Scientist: Our target is a PsbP C-terminal domain-containing protein from Methanobrevibacter.

Its sequence is: MKTFNTGKITFEYPIEWDVEKADILSNPDCIATLSKGQDNLINAVMFPTATNLDDYKIFMEDAITDDGGVIIASDFIQIAGKDAIKLHANMDTPEINFDIHTYVFIEKGDIYIFELRTLDISGESEREFKNIVSTFEILK

The starting binder is a 116-residue nanobody: EVQLVESGGGLVQPGRSLTLSCAASGFSIRYAAMGWYRQAPGKQRELVAAIVDTAPYYADSVKGRFTISRDNAKNSIYLQMNSLRPEDTALYYCAAVKIVLGLSYWGQGTQVTVSS

Predicted complex (target, then binder):
Amino acid sequence: MKTFNTGKITFEYPIEWDVEKADILSNPDCIATLSKGQDNLINAVMFPTATNLDDYKIFMEDAITDDGGVIIASDFIQIAGKDAIKLHANMDTPEINFDIHTYVFIEKGDIYIFELRTLDISGESEREFKNIVSTFEILK
Amino acid sequence: EVQLVESGGGLVQPGRSLTLSCAASGFSIRYAAMGWYRQAPGKQRELVAAIVDTAPYYADSVKGRFTISRDNAKNSIYLQMNSLRPEDTALYYCAAVKIVLGLSYWGQGTQVTVSS
């Protein structure tokens, strides 16, 4: 396991995942892209917000269905010691069919979004993603 | 092709106002988190204002002076900047984060200079 650390957030990830830090964000809260092979991409993003998990869940579900996605599951859960949204959807585009798995946290006026985009139907990549998100910490 | 194009920057005297615009193409801003960032010479880029759906957020340094707004029909966001100060001098960037598929996009920036 390796540690990703921006000084504001940390998480741990397996060595098989390649990490690319977002290089254009002006804030130290810069988020990352993780990839494993060509079949798995995790995007981690953060930004300030005045919204809450209840409102954001509805907004996110609407965005997915408007984009042609099919929501498989959408729940409020606890992970990493925090309240979160967990969403699972299937996206069927003209070029490719893939699953997305999303965890959303809102803490102290900031929203944190972890999204796995995957072609892996075995559940292995989803389990690895859940393990990564389970280590998420906000430093302060 | 996704593009964010900022406009409305310029040279103004302290206490005056400017409106920045950001026009998006290649995606709908309706389901994106939209924001304005700024970077002064020698400083880190900082968030100025953001909007997710209808919920605006402002940095403490601009609260009460700046207003972010969104026009989904024009696929654009705006930053109304009132009571400008020399410390507001910076290159201002429009940014978007799609909430589906998580991609971030940045504009090229528009310069705002507040000087006597």

Where does it sit?

Colleague: It covers target strands bearing V45, F47 and E115, a helical stretch including F59 and A63, and neighbouring loops. Numbering runs sequentially along each chain, without an antibody scheme. All the structures and binding outcomes we discuss are computed, not measured.

Scientist: The first trial is R30K in CDR1, where the arginine only grazes target F59. How does it change binding?

Colleague: Predicted binding stays as is, so the starting design remains our reference, the best so far. Lysine also just grazes F59, and keeps the positive charge.

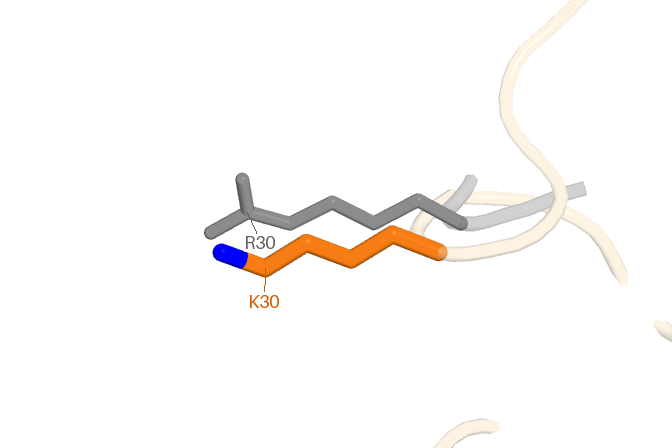
R30K, with the old side chain gray and the new one orange; target residues, blue in close-ups, are too distant to appear here. Each close-up shows one of several predicted models, with close polar atoms joined by dashes; the description keeps to bonds found in a majority of the models.

Scientist: In CDR3, G102 lightly brushes target N43, V45 and E115. Does G102S make the binder stickier?

Colleague: No, it is predicted to be about equally sticky, and glycine stays. Serine rests against V45 and makes a backbone hydrogen bond to E115, apparently with little net benefit.

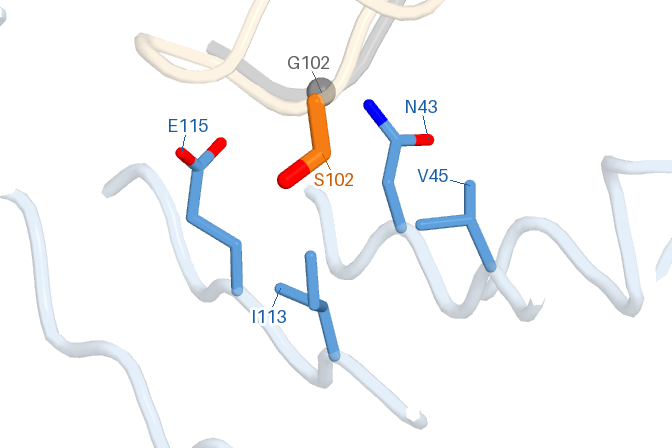
G102S beside target N43, V45, I113 and E115.

Scientist: Its neighbour L103 hardly reaches target R117. Would L103Q strengthen the grip?

Colleague: Yes, modelled binding strengthens, and L103Q joins the reference. Glutamine has no steady target contact, and binder I99 loses its packing against target A63, so the contacts don't explain the gain.

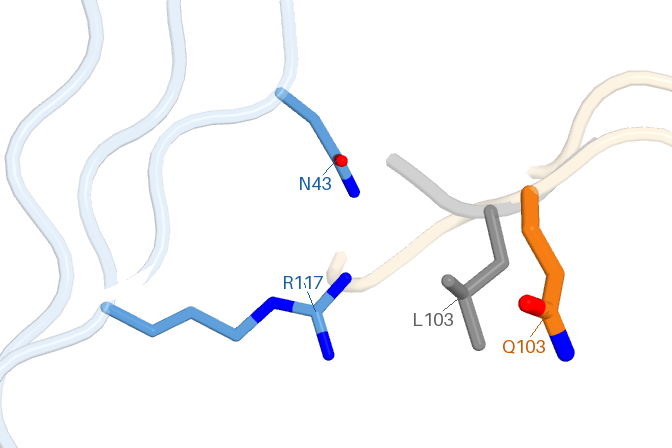
L103Q near target N43 and R117.

Scientist: Y31 in CDR1 lies against target F59, D62, A63 and D66. What does Y31L do?

Colleague: It severely erodes predicted binding, so tyrosine stays. The binder can no longer be placed reliably on the target. Leucine probably cannot replace the broad ring lying along that helix.

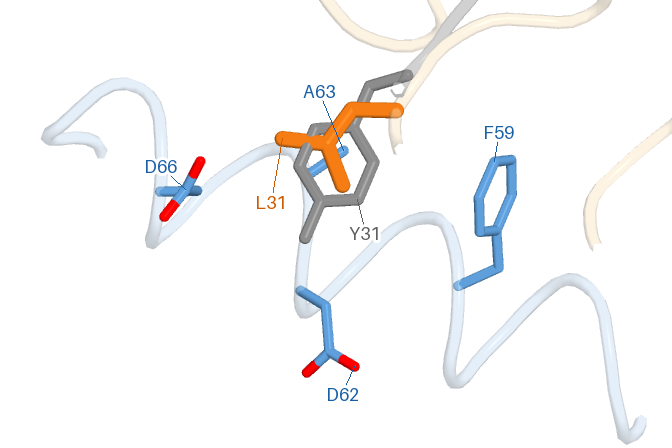
Y31L with target F59, D62, A63 and D66.

Scientist: In the reference, binder G102 skims target E115 and R117. Does G102R make it stickier?

Colleague: No, the prediction is about level, and the reference stands. Arginine forms a salt bridge with target D29 and packs against V45. Elsewhere, contacts with target I24, P28 and A63 appear while others with F47 and Y56 disappear, so gains and losses may cancel.

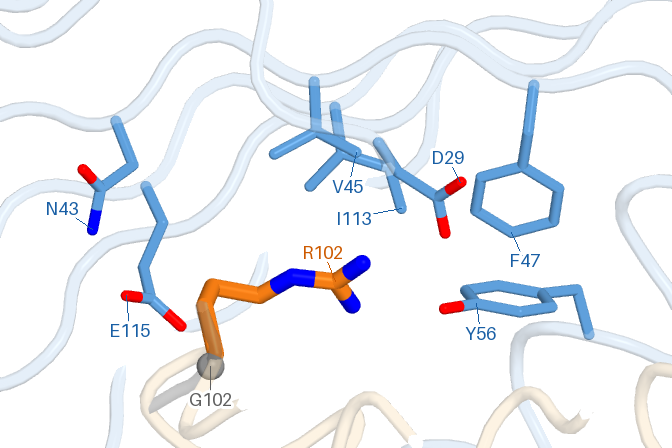
G102R among target residues including D29, V45, F47 and E115.

Scientist: Would G102L, replacing that same loosely engaged glycine, tighten the grip?

Colleague: Yes, binding is predicted to strengthen, and G102L is carried forward with L103Q. Leucine packs against target N43, V45, I113 and E115, while binder V100 gains contact with target D67. It probably covers a partly hydrophobic patch on the strands better than polar serine or charged arginine can.

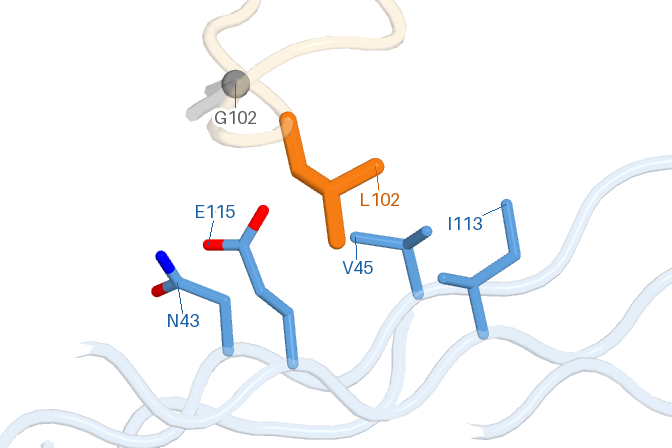
G102L with target N43, V45, I113 and E115.

Scientist: I99 in CDR3 nestles against target Y56, F59 and M60. How does I99Y affect binding?

Colleague: Predicted binding falls sharply, and isoleucine is retained. There is no trustworthy bound arrangement to inspect, but tyrosine may be too long or too polar for this hydrophobic spot.

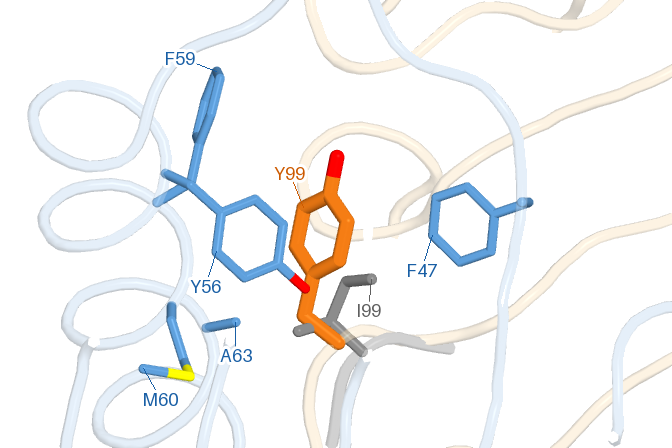
I99Y among target F47, Y56, F59, M60 and A63.

Scientist: A32 in CDR1 makes only glancing contact with target F59. Is A32V stickier?

Colleague: No, it is modelled as less sticky, so alanine stays. Valine engages F59 no better, and binder V100 loses target D67. The branched side chain might disturb the loops, though the local contacts give no clear cause.

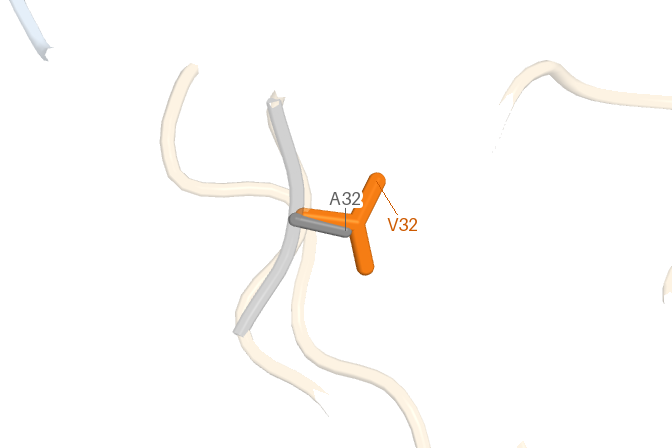
A32V, with no target residue near enough to draw.

Scientist: Y57 in CDR2 rests on target P48. Would Y57H strengthen the hold?

Colleague: No, computed binding stays roughly where it was, and the mutation is dropped. Histidine also rests on P48, suggesting that either flat ring can sit against the proline.

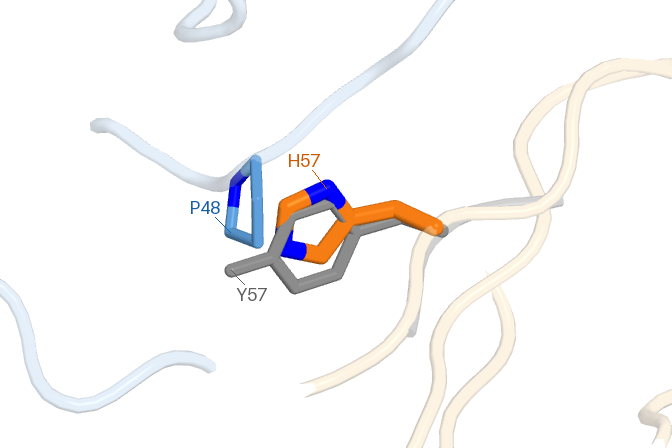
Y57H beside target P48.

Scientist: L101 in CDR3 packs against target F98 and R117, with a backbone hydrogen bond to E115. What is the effect of L101K?

Colleague: It leaves predicted binding essentially as is, so leucine remains. Lysine preserves those contacts and adds a salt bridge to target D67. Its long carbon chain probably substitutes for leucine, while the bridge may only repay the cost of taking the charges out of water.

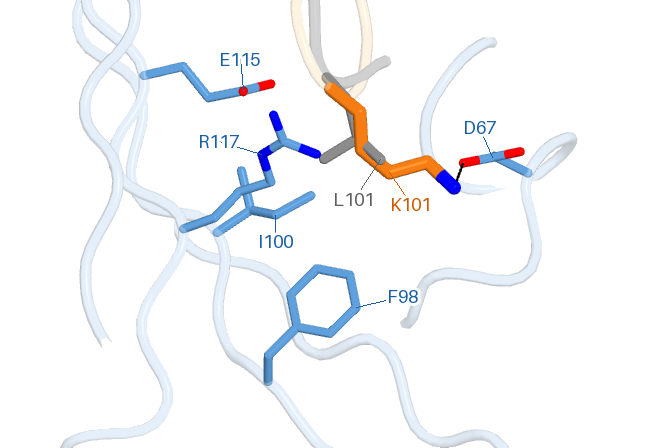
L101K with target D67, F98, I100, E115 and R117.

Scientist: D53 in CDR2 leans on target F59. Does D53A make the binder stickier?

Colleague: No, it is expected to be about equally sticky, and the reference is unchanged. Alanine still meets F59, although binder V52 no longer does. The aspartate's charge seems dispensable.

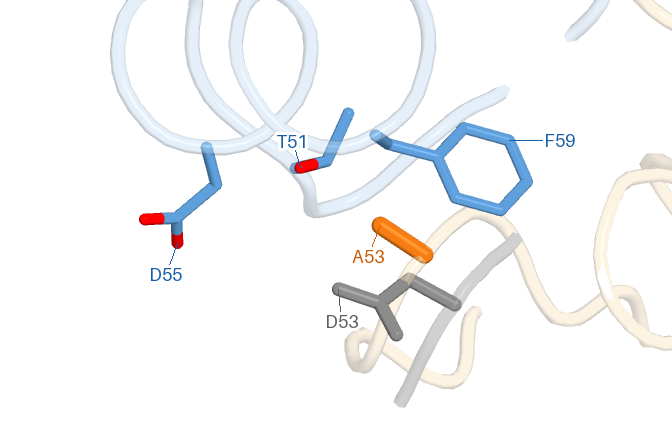
D53A near target T51, D55 and F59.

Scientist: Binder L102 sits against target N43, V45, I113 and E115. Would L102S strengthen the grip?

Colleague: No, it weakens the predicted grip, and leucine stays. Serine only brushes target N43, V45, E115 and R117, and binder V100 loses target D67. Binder L101 now touches target I100, and binder S104 hydrogen-bonds to target N27, but these apparently cannot replace leucine's nonpolar packing.

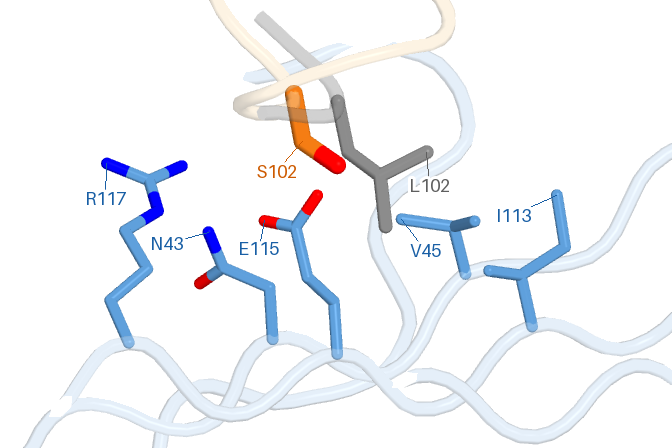
L102S with target N43, V45, I113, E115 and R117.

Scientist: A33 in CDR1 contacts target F47. How does A33K change binding?

Colleague: It greatly boosts predicted binding, and the reference becomes A33K/G102L/L103Q. Lysine keeps the F47 contact and forms a salt bridge with target D29. Binder A95 and S104 also gain packing against target P28, and binder W106 hydrogen-bonds to the backbone of target I24. Lysine likely suits both neighbours, offering its carbon chain to the ring and its charged tip to the acid, which may help settle that target loop against the nanobody.

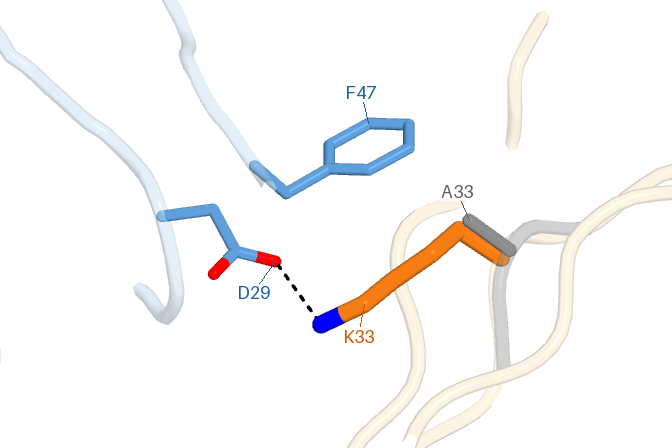
A33K with target D29 and F47.

Scientist: Binder Y57 still lies on target P48. Is Y57F any stickier?

Colleague: No, it is about the same in the predictions, so tyrosine stays. Phenylalanine keeps the P48 contact, and binder I99 picks up target M60. As with histidine, a ring seems to suffice without the hydroxyl.

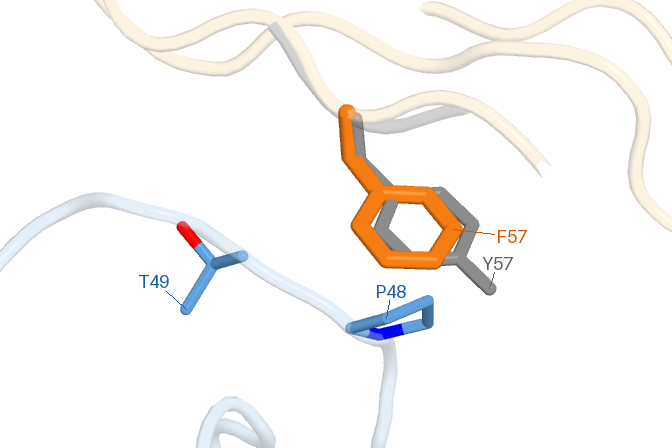
Y57F near target P48 and T49.

Scientist: A95, at the base of CDR3, touches target P28. Would A95F firm up the grip?

Colleague: No, the modelled grip weakens, and alanine is kept. Phenylalanine reaches target N27 and P28, and binder Y37 also meets P28. However, binder V52, V97 and S104 lose target F47, D29 and P28, respectively. The large ring probably props the surrounding surfaces apart.

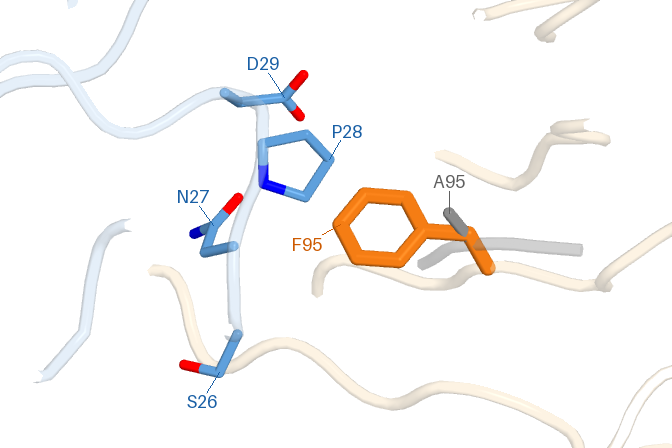
A95F beside target S26, N27, P28 and D29.

Scientist: A55 in CDR2 fits against target A50 and T51. What does A55P do to binding?

Colleague: It erodes predicted binding and is not adopted. Proline holds only A50. Although binder I99 gains target M60, binder D53 leaves target F59 and lies close to target D55. Proline may reshape the loop, bringing those negative charges together.

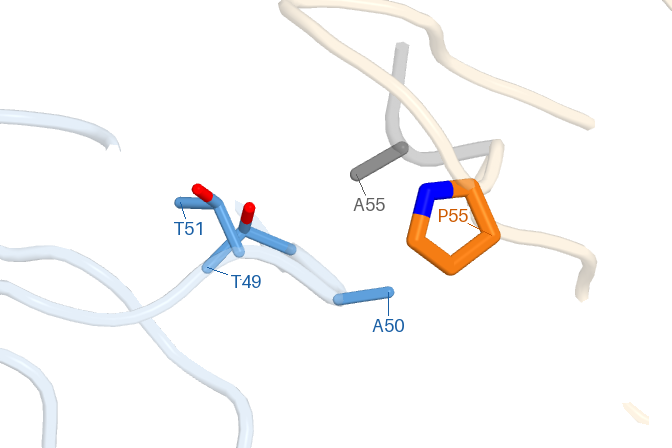
A55P with target T49, A50 and T51.

Scientist: V52, also in CDR2, packs against target F47 and F59. Does V52W make the binder stickier?

Colleague: No, it is predicted to be far less sticky, so valine stays. Tryptophan adds contacts with target T51 and Y56, and new packing appears at target I24, P28 and D29. But binder Y37 loses its hydrogen bond to D29, while binder L47 and D53 lose target P48 and F59, respectively. The bulk probably shifts the binder out of its close fit.

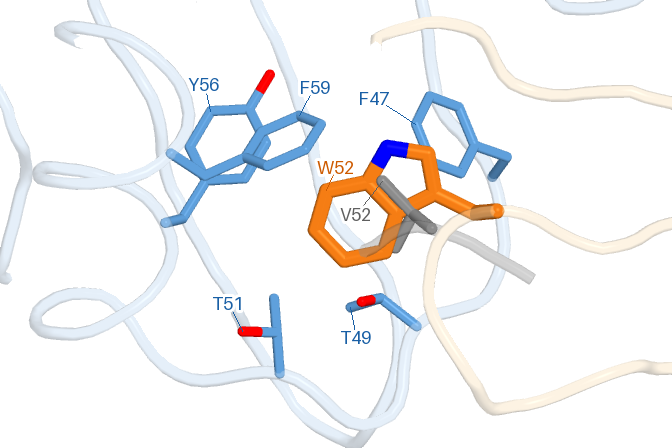
V52W among target F47, T49, T51, Y56 and F59.

Scientist: Y105 in CDR3 just skims target P28. Would Y105F strengthen the hold?

Colleague: No, computed binding hardly moves, and the reference stands. Phenylalanine is equally peripheral, so the hydroxyl seems to matter little.

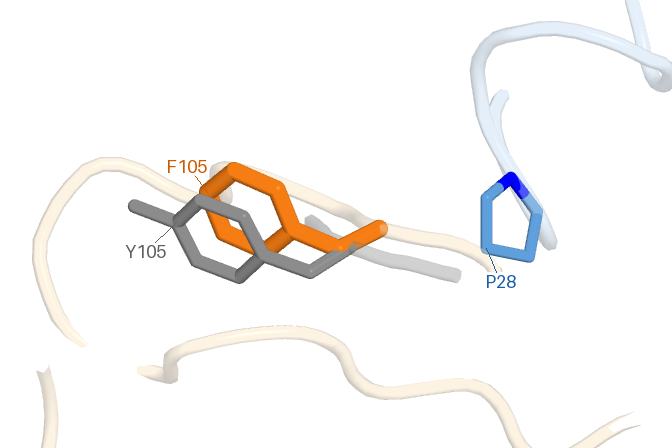
Y105F near target P28.

Scientist: Which design comes out best overall?

Colleague: A33K/G102L/L103Q, which is predicted to bind far better than the start and has a confidently modelled interface.

Its sequence is: EVQLVESGGGLVQPGRSLTLSCAASGFSIRYAKMGWYRQAPGKQRELVAAIVDTAPYYADSVKGRFTISRDNAKNSIYLQMNSLRPEDTALYYCAAVKIVLLQSYWGQGTQVTVSS

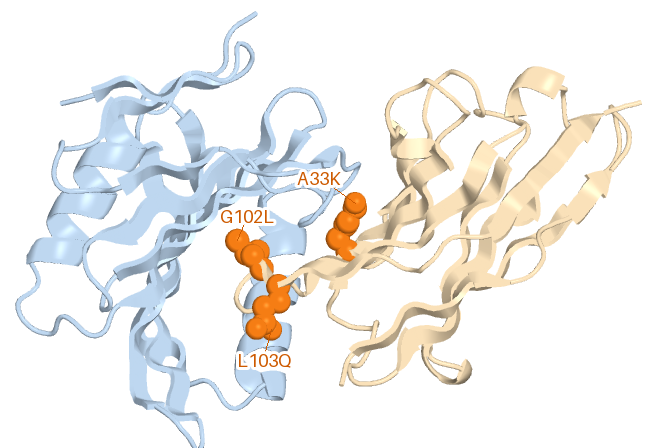
The whole final complex, with the target pale blue, the binder pale orange and side chains that differ from the start as orange spheres.

Scientist: So what does this target want from a binder?

Colleague: The predictions favor lysine at binder position 33, spanning target F47 and D29, and a hydrophobic side chain such as leucine at 102, over target V45 and I113. Along the target helix around F59, they favor keeping the binder's aromatic Y31 and aliphatic I99. Glutamine is preferred to leucine at 103, for reasons the contacts leave open.

Binder V100 and L101 extend the modelled interface, and framework Y37 and W106 hydrogen-bond to the target loop from I24 to D29. Binder position 57 accepts each ring tried, and the mutations at 30, 53, 101 and 105 make little predicted difference.

The predictions disfavor the bulkier replacements at binder positions 32, 52, 95 and 99, and proline at 55. Extra contacts alone are not enough, since the salt bridges from 101 and 102 bring no clear gain. The favored side chains match their patch of the target while preserving the fit around them.